# Designing a nanobody against a putative nisin-resistance protein

This site on a putative nisin-resistance protein from Lactobacillales poses a mixed chemical problem. A binder has to satisfy a cluster of acidic side chains and exposed strand backbone while also covering the hydrophobic surface beside them. All structures and outcomes here are computed predictions, with no laboratory measurement behind them.

Target sequence: MHKKIYKSVIVDLRGNTGGDMAPMILGLSAILPDGKLFSYVDRNNDLEPVTLKSGELNSNISTIKISDNKKIKKVPIAILIDSNTGSSGELTALCFKGIPNVKFFGSDSTGYTSANQTVYLYDGSTLQITSAFVKDRTNKIYKNVPINPDVQTNNSKSSAIEWIKSQLK

Starting nanobody: QVQLAESGGGLVQPGGSLRLSCSASGGVTFKRFAGWYRQAPGKQRELVASIYNLGGVKTNYADSVKGRFTISRDNVEKRVYLEMNNLKPEDTAVYYCNAVGIVFNYWGQGTQVTVSS

The predicted pose of the binder on its target:
């Protein structure tokens, strides 16, 4: 595929109730900065980061590699969310928090911002090792709370287009 | 990149002993749970020994290795060990180190243990 010139991007996460996190995030790798996207955080404030580098996430998360991993130029990026944006859809949205050219539009997300880890012992019994919440790059911790949009609106796409026009002049 | 590295495997005669070691890097620790798994040809990977915290330090062993294998860890040096005594041909397998993080599981590349005369 030949390289495209983008003047703006709309990332529509309305109705995205989750799924496989790695394909969602990696599909957006051209507009996400390399480095730490967010971290899981436990009750002791220990961190387990999710990182993006050269079209790959941490190897323990995914073996998928995006062969065309070139970043596009900084452009306005609008993120659309609603009450059905949940789970890995929320994690995908959180990857964009704290990026200067990004703005969130719509309504509060679902608030499924936690995770658990369970281990099966030899006898088949289970051990719940940890519960975790999510910490974005601005150091805000989401403890089963929704992502709040920057612009609360029932018309998120139209509002995002208006904002994009104002940024492009 | 591999964040867990096993060592100490090899060829040993029945009745012999080996000590496996696993080191962690890149922020990975053994403080929540560390396990040794093994996989023999044609078989599924099985947990043989684990060490974890549940109201204190706990260990758990598969019946087939109980009394012969001992798991231990050093949280400061970020290492976990498996001392294997009185080895039997049935212990022949690739041994994998496992650490459980907050959300993710971490695995080493494995080290071969062969018990054969």
């Amino acid at each position: 595929m030949h390289k495209k010139i983008y003047k703006s991007v709309i990332v529509d996460l309305r109705g995205n109730t989750g799924g496989d996190m790695a394909p969602m995030i990696l599909g957006l790798s051209a507009i996400l900065p390399d480095g730490k996207l967010f971290s899981y955080v436990d009750r002791n404030n220990d961190l387990e980061p999710v990182t993006l580098k050269s079209g790959e996430l941490n190897s323990n998360i995914s073996t998928i590699k995006i062969s065309d991993n070139k970043k596009i130029k900084k452009v306005p990026i609008a993120i659309l969310i609603d009450s059905n944006t949940g789970s890995s859809g929320e994690l995908t949205a959180l990857c964009f928090k704290g990026i200067p050219n990004v703005k969130f539009f719509g309504s509060d997300s679902t608030g499924y911002t936690s995770a658990n880890q369970t281990v099966y012992l030899y006898d088949g019994s289970t051990l719940q090792i940890t519960s975790a919440f999510v910490k974005d790059r601005t150091n805000k911790i989401y403890k089963n709370v929704p992502i709040n949009p920057d612009v609360q609106t029932n018309n998120s796409k139209s509002s995002a287009i208006e904002w994009i026009k104002s940024q492009l002049k | 990149q591999v964040q867990l590295a096993e060592s100490g495997g090899g060829l040993v005669q029945p009745g012999g002993s080996l000590r496996l070691s696993c080191s962690a890097s890149g922020g990975v620790t053994f403080k929540r749970f560390a396990g040794w798994y093994r996989q023999a040809p044609g078989k599924q990977r099985e947990l043989v020994a684990s060490i974890y915290n549940l109201g204190g330090v706990k260990t758990n062993y598969a019946d087939s290795v109980k009394g012969r294998f001992t798991i231990s860890r050093d949280n400061v040096e970020k290492r976990v060990y498996l001392e294997m005594n009185n080895l039997k041909p049935e212990d022949t397998a690739v041994y994998y180190c496992n650490a459980v993080g907050i959300v993710f599981n971490y695995w080493g590349q494995g080290t071969q243990v062969t018990v054969s005369s």

Numbering is sequential along each chain and follows no antibody scheme. The starting nanobody is the first lead. Its CDR3 backbone hydrogen-bonds to target Glu48 and Gln117, CDR1 meets target Asp42 and Asp46, and CDR2 and the framework cover target Leu121, Tyr122 and Leu127.

## CDR3 along the target strands

The design containing Val100 to Ala and Tyr106 to Phe, both in CDR3, is predicted to bind about as tightly as the current lead. Ala100 no longer reaches target Val119 or Ile129, and Phe106 lacks the hydroxyl that bonded to target Glu48. These contacts seem dispensable, though a new hydrogen bond from binder Asn105 to target Gln117 may compensate. Neither mutation is kept.

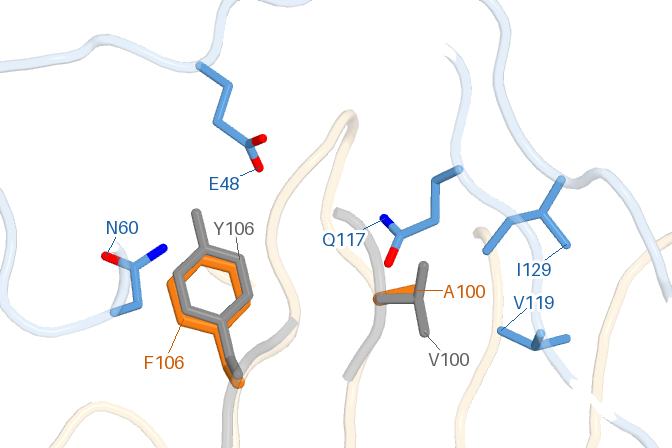
Val100 to Ala and Tyr106 to Phe, with old side chains gray, new ones orange, and target residues including Glu48, Val119 and Ile129 blue. Dashes in these pictures mark polar contacts in a single prediction; only those that persist from model to model count as bonds in the text.

With Gly101 to Arg and Val103 to Ile, predicted affinity is higher. Gly101 only grazed the target, whereas Arg101 hydrogen-bonds to the backbone of target Leu47. Ile103 keeps valine's contact with target Tyr40 and extends to Ala115, Asn116 and Ala132. Either gain may matter, and together they apparently outweigh CDR1's lost salt bridges to target Asp46. This becomes the current lead.

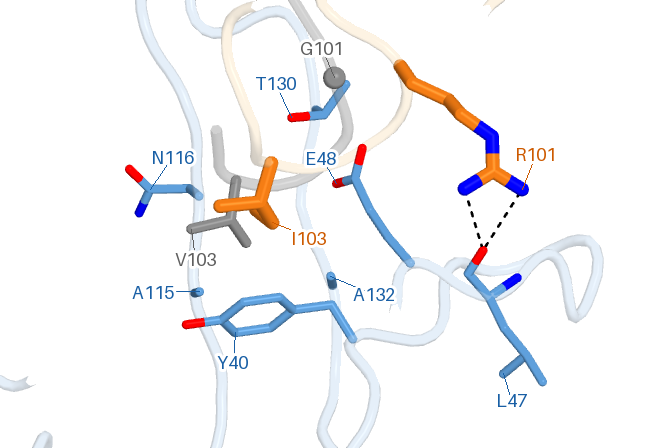
Gly101 to Arg and Val103 to Ile near target Tyr40, Leu47, Ala115 and Ala132.

Ile103 to Phe with Phe104 to Ile is predicted to make a poorer binder. The backbone hydrogen bonds survive, but Phe103 gives up target Ala132 and Ile104 gives up target Pro49 and Val50. The ring may fit poorly at 103, although the swap leaves the cause unresolved.

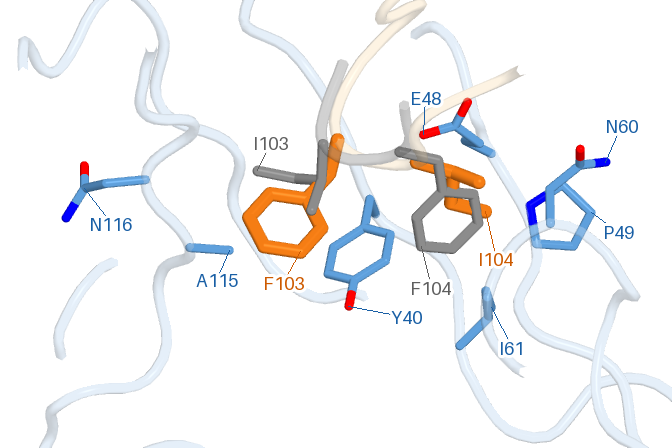
Ile103 to Phe and Phe104 to Ile near target Tyr40, Pro49 and Ala115.

## CDR1 and its neighbours

Introduce Arg32 to Ser and Tyr106 to Ala, and the result is a large decline in predicted binding. Ser32 cannot replace arginine's salt bridge to target Asp42, while Ala106 loses target Glu48 and Asn60. The pose shifts, and binder Arg101 trades target Leu47 for Asp42, perhaps drawn by the unpaired charge.

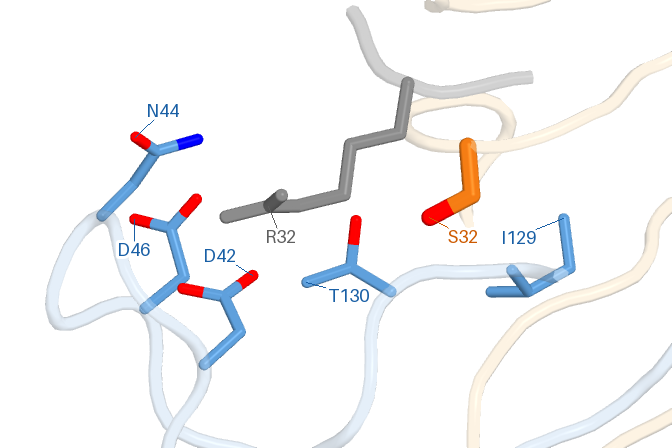
Arg32 to Ser near target Asp42, Ile129 and Thr130.

The variant with Phe33 to Ser in CDR1 and Ser50 to Asp in CDR2 is expected to lose affinity. Phe33 covered target Val119 and Ile129, and Ser50 brushed target Leu121. Neither replacement makes steady contact, which suggests that small polar groups serve this hydrophobic patch poorly.

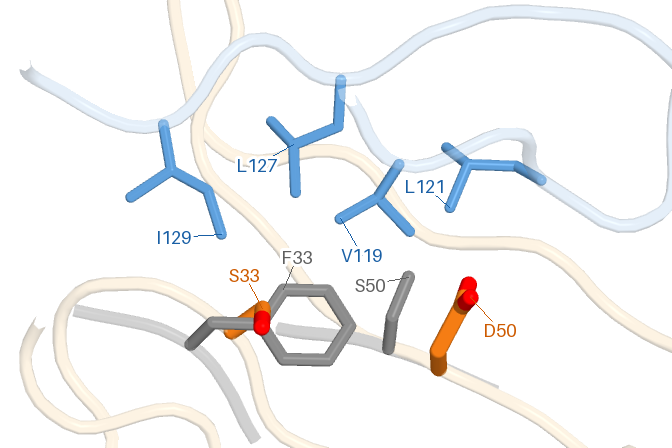
Phe33 to Ser and Ser50 to Asp near target Val119, Leu121 and Ile129.

## The surface around target Tyr40 and Glu48

Under Phe104 to Leu and Tyr106 to His, the modelled interface is neither stronger nor weaker. Leu104 retains target Tyr40 and Glu48 but releases Pro49, Val50, Asn60 and Ile61, so those outer contacts may count for little. His106 preserves the hydrogen bond to target Glu48. The current lead stays.

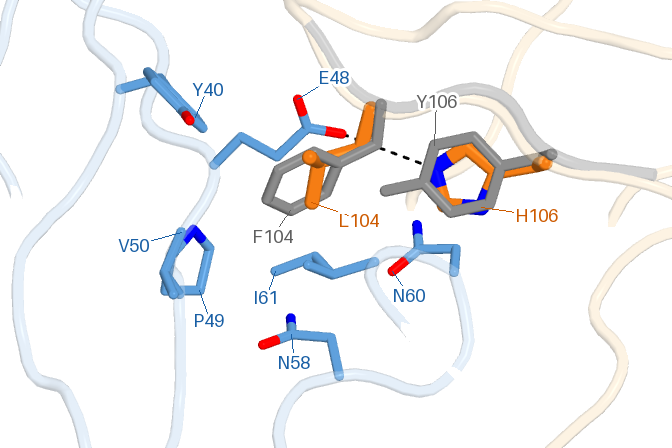
Phe104 to Leu and Tyr106 to His near target Tyr40, Glu48 and Ile61.

The sequence containing Ile102 to Tyr and Asn105 to Arg is predicted to bind far more loosely. Ile102 sat against target Asp42, Asp46, Leu47 and Glu48, while Asn105 made only glancing contact. The variant has no reliable placement, so crowding by the tyrosine is only a guess.

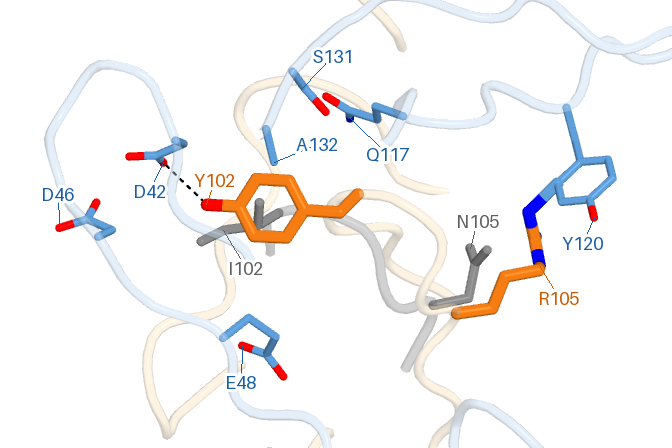
Ile102 to Tyr and Asn105 to Arg with target Asp42, Asp46, Glu48 and Gln117.

With Arg32 to His, Arg101 to His and Phe104 to Ser, computed affinity is lower. His32 offers target Asp42 a hydrogen bond in place of a salt bridge, and His101 still bonds to target Leu47. Ser104 bonds to target Asn60 but uncovers Tyr40 and Ile61. Reduced positive charge and lost hydrophobic cover could both contribute.

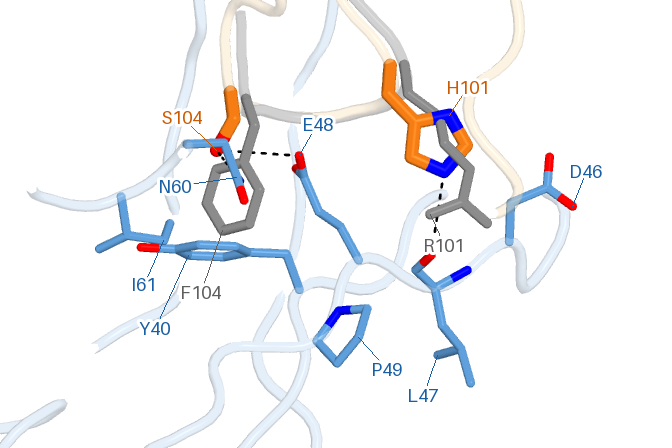
Arg101 to His and Phe104 to Ser near target Tyr40, Leu47 and Asn60.

Tyr52 to Asn in CDR2, together with Ile102 to Thr, is predicted to leave a much poorer binder. Asn52 scarcely reaches target Leu127, on which the tyrosine rested. Thr102 keeps its backbone hydrogen bonds but exchanges target Asp46 and Leu47 for Tyr40 and Val41. Both mutations remove nonpolar bulk, a plausible cause.

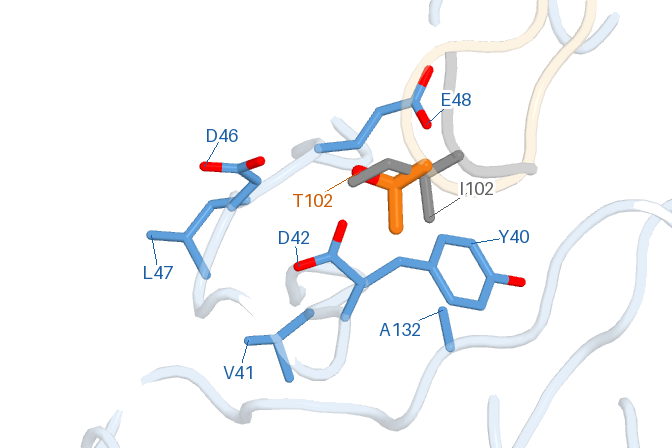
Ile102 to Thr near target Tyr40, Val41, Asp46 and Leu47.

Introducing Tyr52 to Phe, Val100 to Ile and Ile103 to Val brings no real shift in predicted binding. Phe52 still rests on target Leu127, suggesting that the hydroxyl is optional. Ile100 keeps target Gln117 but loses Ile129, and Val103 keeps target Tyr40 and Ala115 while losing Asn116, Ala132 and the backbone bond to Gln117. These conservative mutations seem tolerated, but are not adopted.

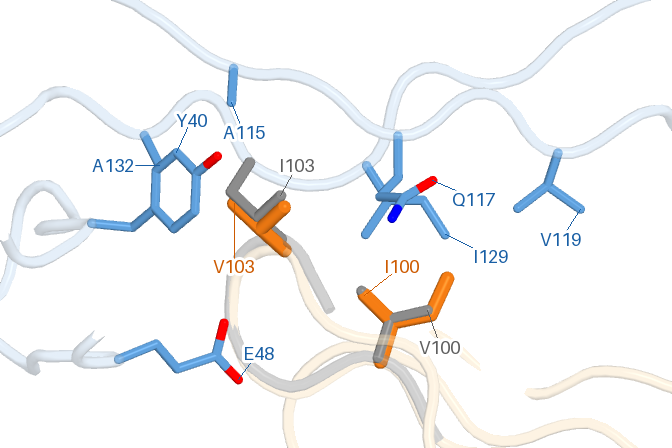
Val100 to Ile and Ile103 to Val near target Tyr40, Ala115 and Gln117.

The variant with Arg101 to Lys and Tyr106 to Gln is expected to lose affinity. Lys101 lies against target Glu48 without arginine's bond to the Leu47 backbone. Gln106 still bonds to target Glu48 but leaves Asn60. Preserving a charge and a hydrogen bond is apparently not enough.

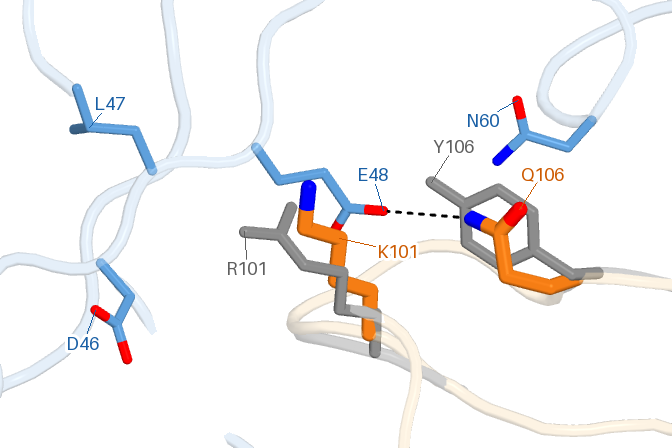
Arg101 to Lys and Tyr106 to Gln near target Leu47, Glu48 and Asn60.

## Between target Tyr40 and Gln117

Under Ile103 to Leu and Tyr106 to Arg, the predicted interface becomes much weaker. No dependable pose emerges to compare with Ile103's fit against target Tyr40 and Ala132, or Tyr106's bond to target Glu48. Leucine lacks the beta branch that favors an extended backbone, and arginine lacks a ring, so either could be responsible.

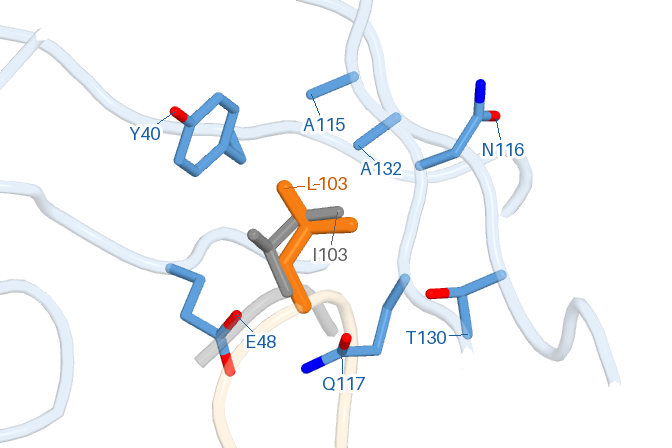
Ile103 to Leu with target Tyr40, Ala115, Asn116 and Ala132.

The design containing Val100 to Gly and Ile103 to Lys binds more loosely in the prediction. Gly100 loses target Gln117 and Ile129, and Lys103 loses target Ala115, Asn116, Gln117 and Ala132. The pose moves, pulling binder Phe33 and Tyr52 off their hydrophobic partners. Added flexibility and a charge in a snug space may both unsettle CDR3.

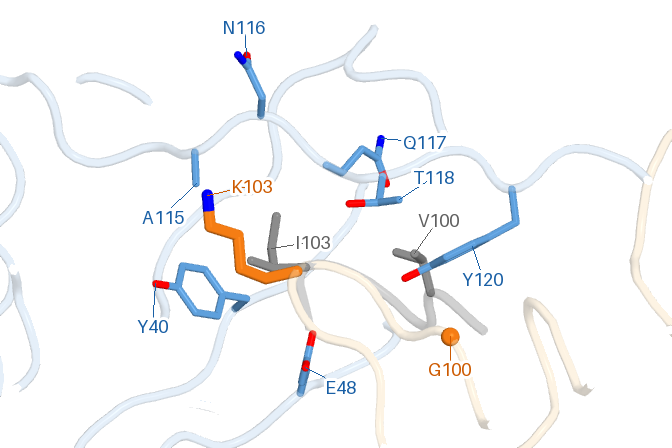
Val100 to Gly and Ile103 to Lys near target Tyr40, Ala115 and Gln117.

With Val100 to Thr and Phe104 to His, modelled affinity is lower. Thr100 gains a hydrogen bond to target Gln117 but loses Ile129, and His104 drops target Pro49, Val50 and Asn60. Binder residues 102 and 103 also lose backbone bonds to target Thr130 and Gln117, which may cost more than the new bond repays.

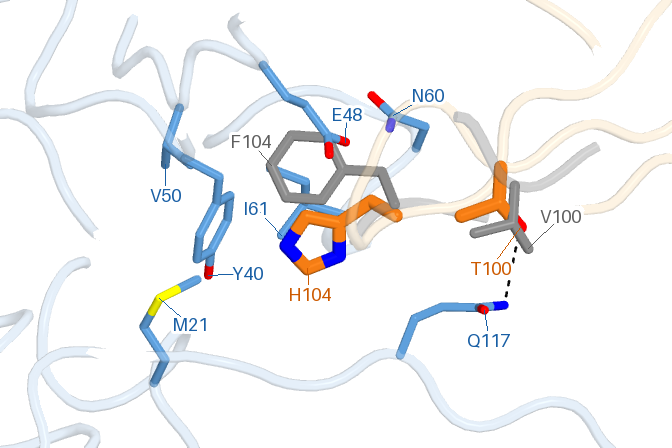
Val100 to Thr and Phe104 to His near target Tyr40, Val50 and Gln117.

## Where CDR1 and CDR3 meet the target

Phe33 to Tyr with Phe104 to Tyr is predicted to make a better binder. Tyr33 covers target Val119 and Ile129 as before. Tyr104 gives up target Pro49, Val50 and Asn60, but still rests on Tyr40 and Ile61 and adds a hydrogen bond to Tyr40. Binder Lys31 and Arg32 also regain salt bridges to target Asp46. Adding polar bonds while retaining both rings may explain the gain, and this becomes the current lead.

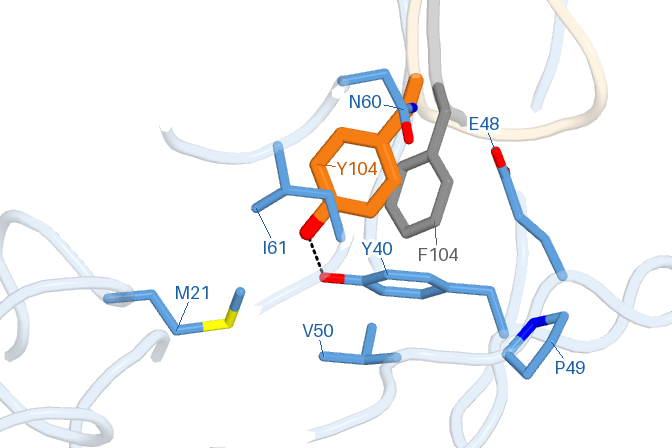
Phe104 to Tyr near target Tyr40, Glu48 and Ile61.

Introduce Arg32 to Lys, Gly56 to Thr and Val100 to Ile, and predicted binding improves. Lys32 keeps the salt bridges to target Asp42 and Asp46, Thr56 in CDR2 makes no steady contact, and Ile100 retains target Gln117 but loses Ile129. Binder Tyr52 picks up target Ile129, yet the contacts do not clearly explain the improvement. All three mutations pass into the current lead.

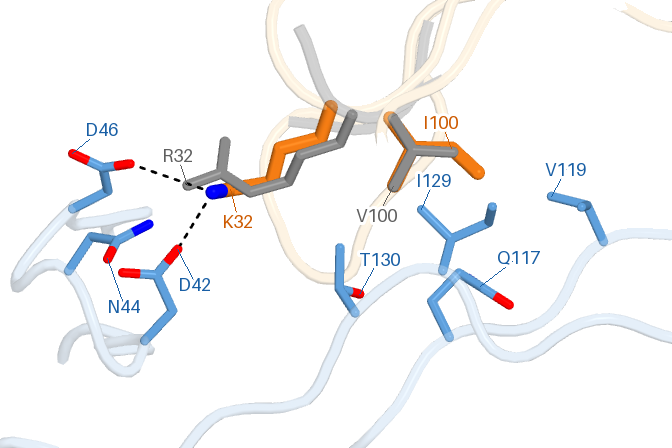
Arg32 to Lys and Val100 to Ile near target Asp42, Asp46 and Gln117.

## The centre of CDR3

The variant with Ile102 to Gln and Tyr104 to Arg is expected to lose a great deal of affinity. Its position on the target is uncertain. The original side chains covered target Leu47, Tyr40 and Ile61, and flexible polar replacements probably do this poorly despite the nearby acids.

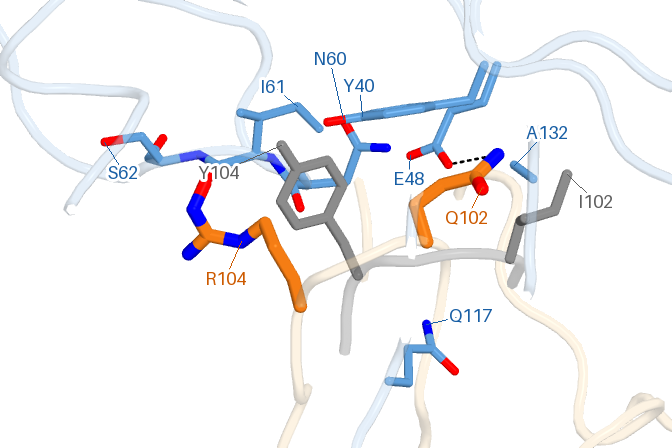
Ile102 to Gln and Tyr104 to Arg with target Tyr40, Glu48 and Ile61.

Under Ile103 to Gln and Tyr106 to Asn, the computed interface is far weaker. Again there is no trustworthy pose. Amides may be poor substitutes for the branched side chain against target Ala115 and Ala132 and the ring beside target Asn60.

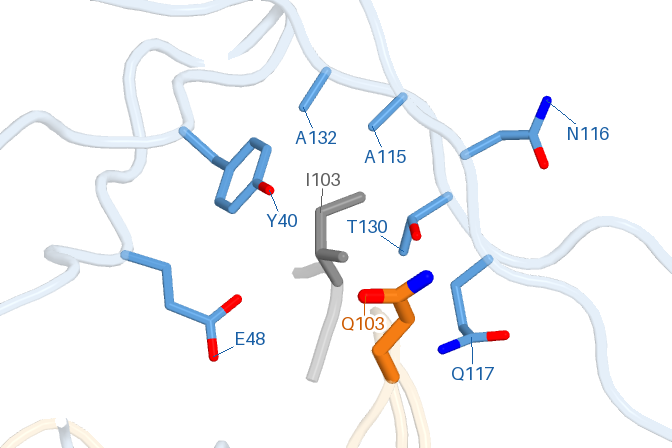
Ile103 to Gln, laid onto the current lead's pose, with target Tyr40, Ala115 and Ala132.

## What the target wants

The best design overall carries Lys32, Tyr33, Thr56, Ile100, Arg101, Ile103 and Tyr104. It has a confidently modelled interface and is predicted to bind far better than the starting nanobody.

Best design: QVQLAESGGGLVQPGGSLRLSCSASGGVTFKKYAGWYRQAPGKQRELVASIYNLGTVKTNYADSVKGRFTISRDNVEKRVYLEMNNLKPEDTAVYYCNAIRIIYNYWGQGTQVTVSS

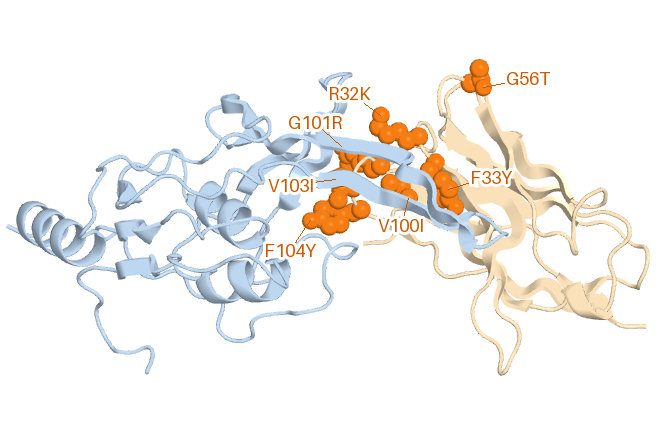
The whole complex, with the target pale blue, the binder pale orange and side chains that differ from the start as orange spheres.

The predictions favor a CDR3 whose residues 102 to 104 bond through their backbone to target Glu48, Gln117 and Thr130. On the binder, they favor Arg101 reaching target Leu47, isoleucine at 102, and beta-branched isoleucine or valine at 103. Tyrosine at 104 both covers and bonds to target Tyr40, though phenylalanine and leucine also appear workable. A ring is favored at 106 and a small or branched nonpolar residue at 100.

Outside CDR3, the predictions favor positive charge at binder positions 31 and 32, facing target Asp42 and Asp46, and aromatic rings at 33 and 52, over target Val119, Leu127 and Ile129. They disfavor polar or aromatic replacements at 102 and 103, a charge at 104, and removal of the rings at 33, 52 or 106. Every design combines mutations, so these preferences for individual positions remain inferences.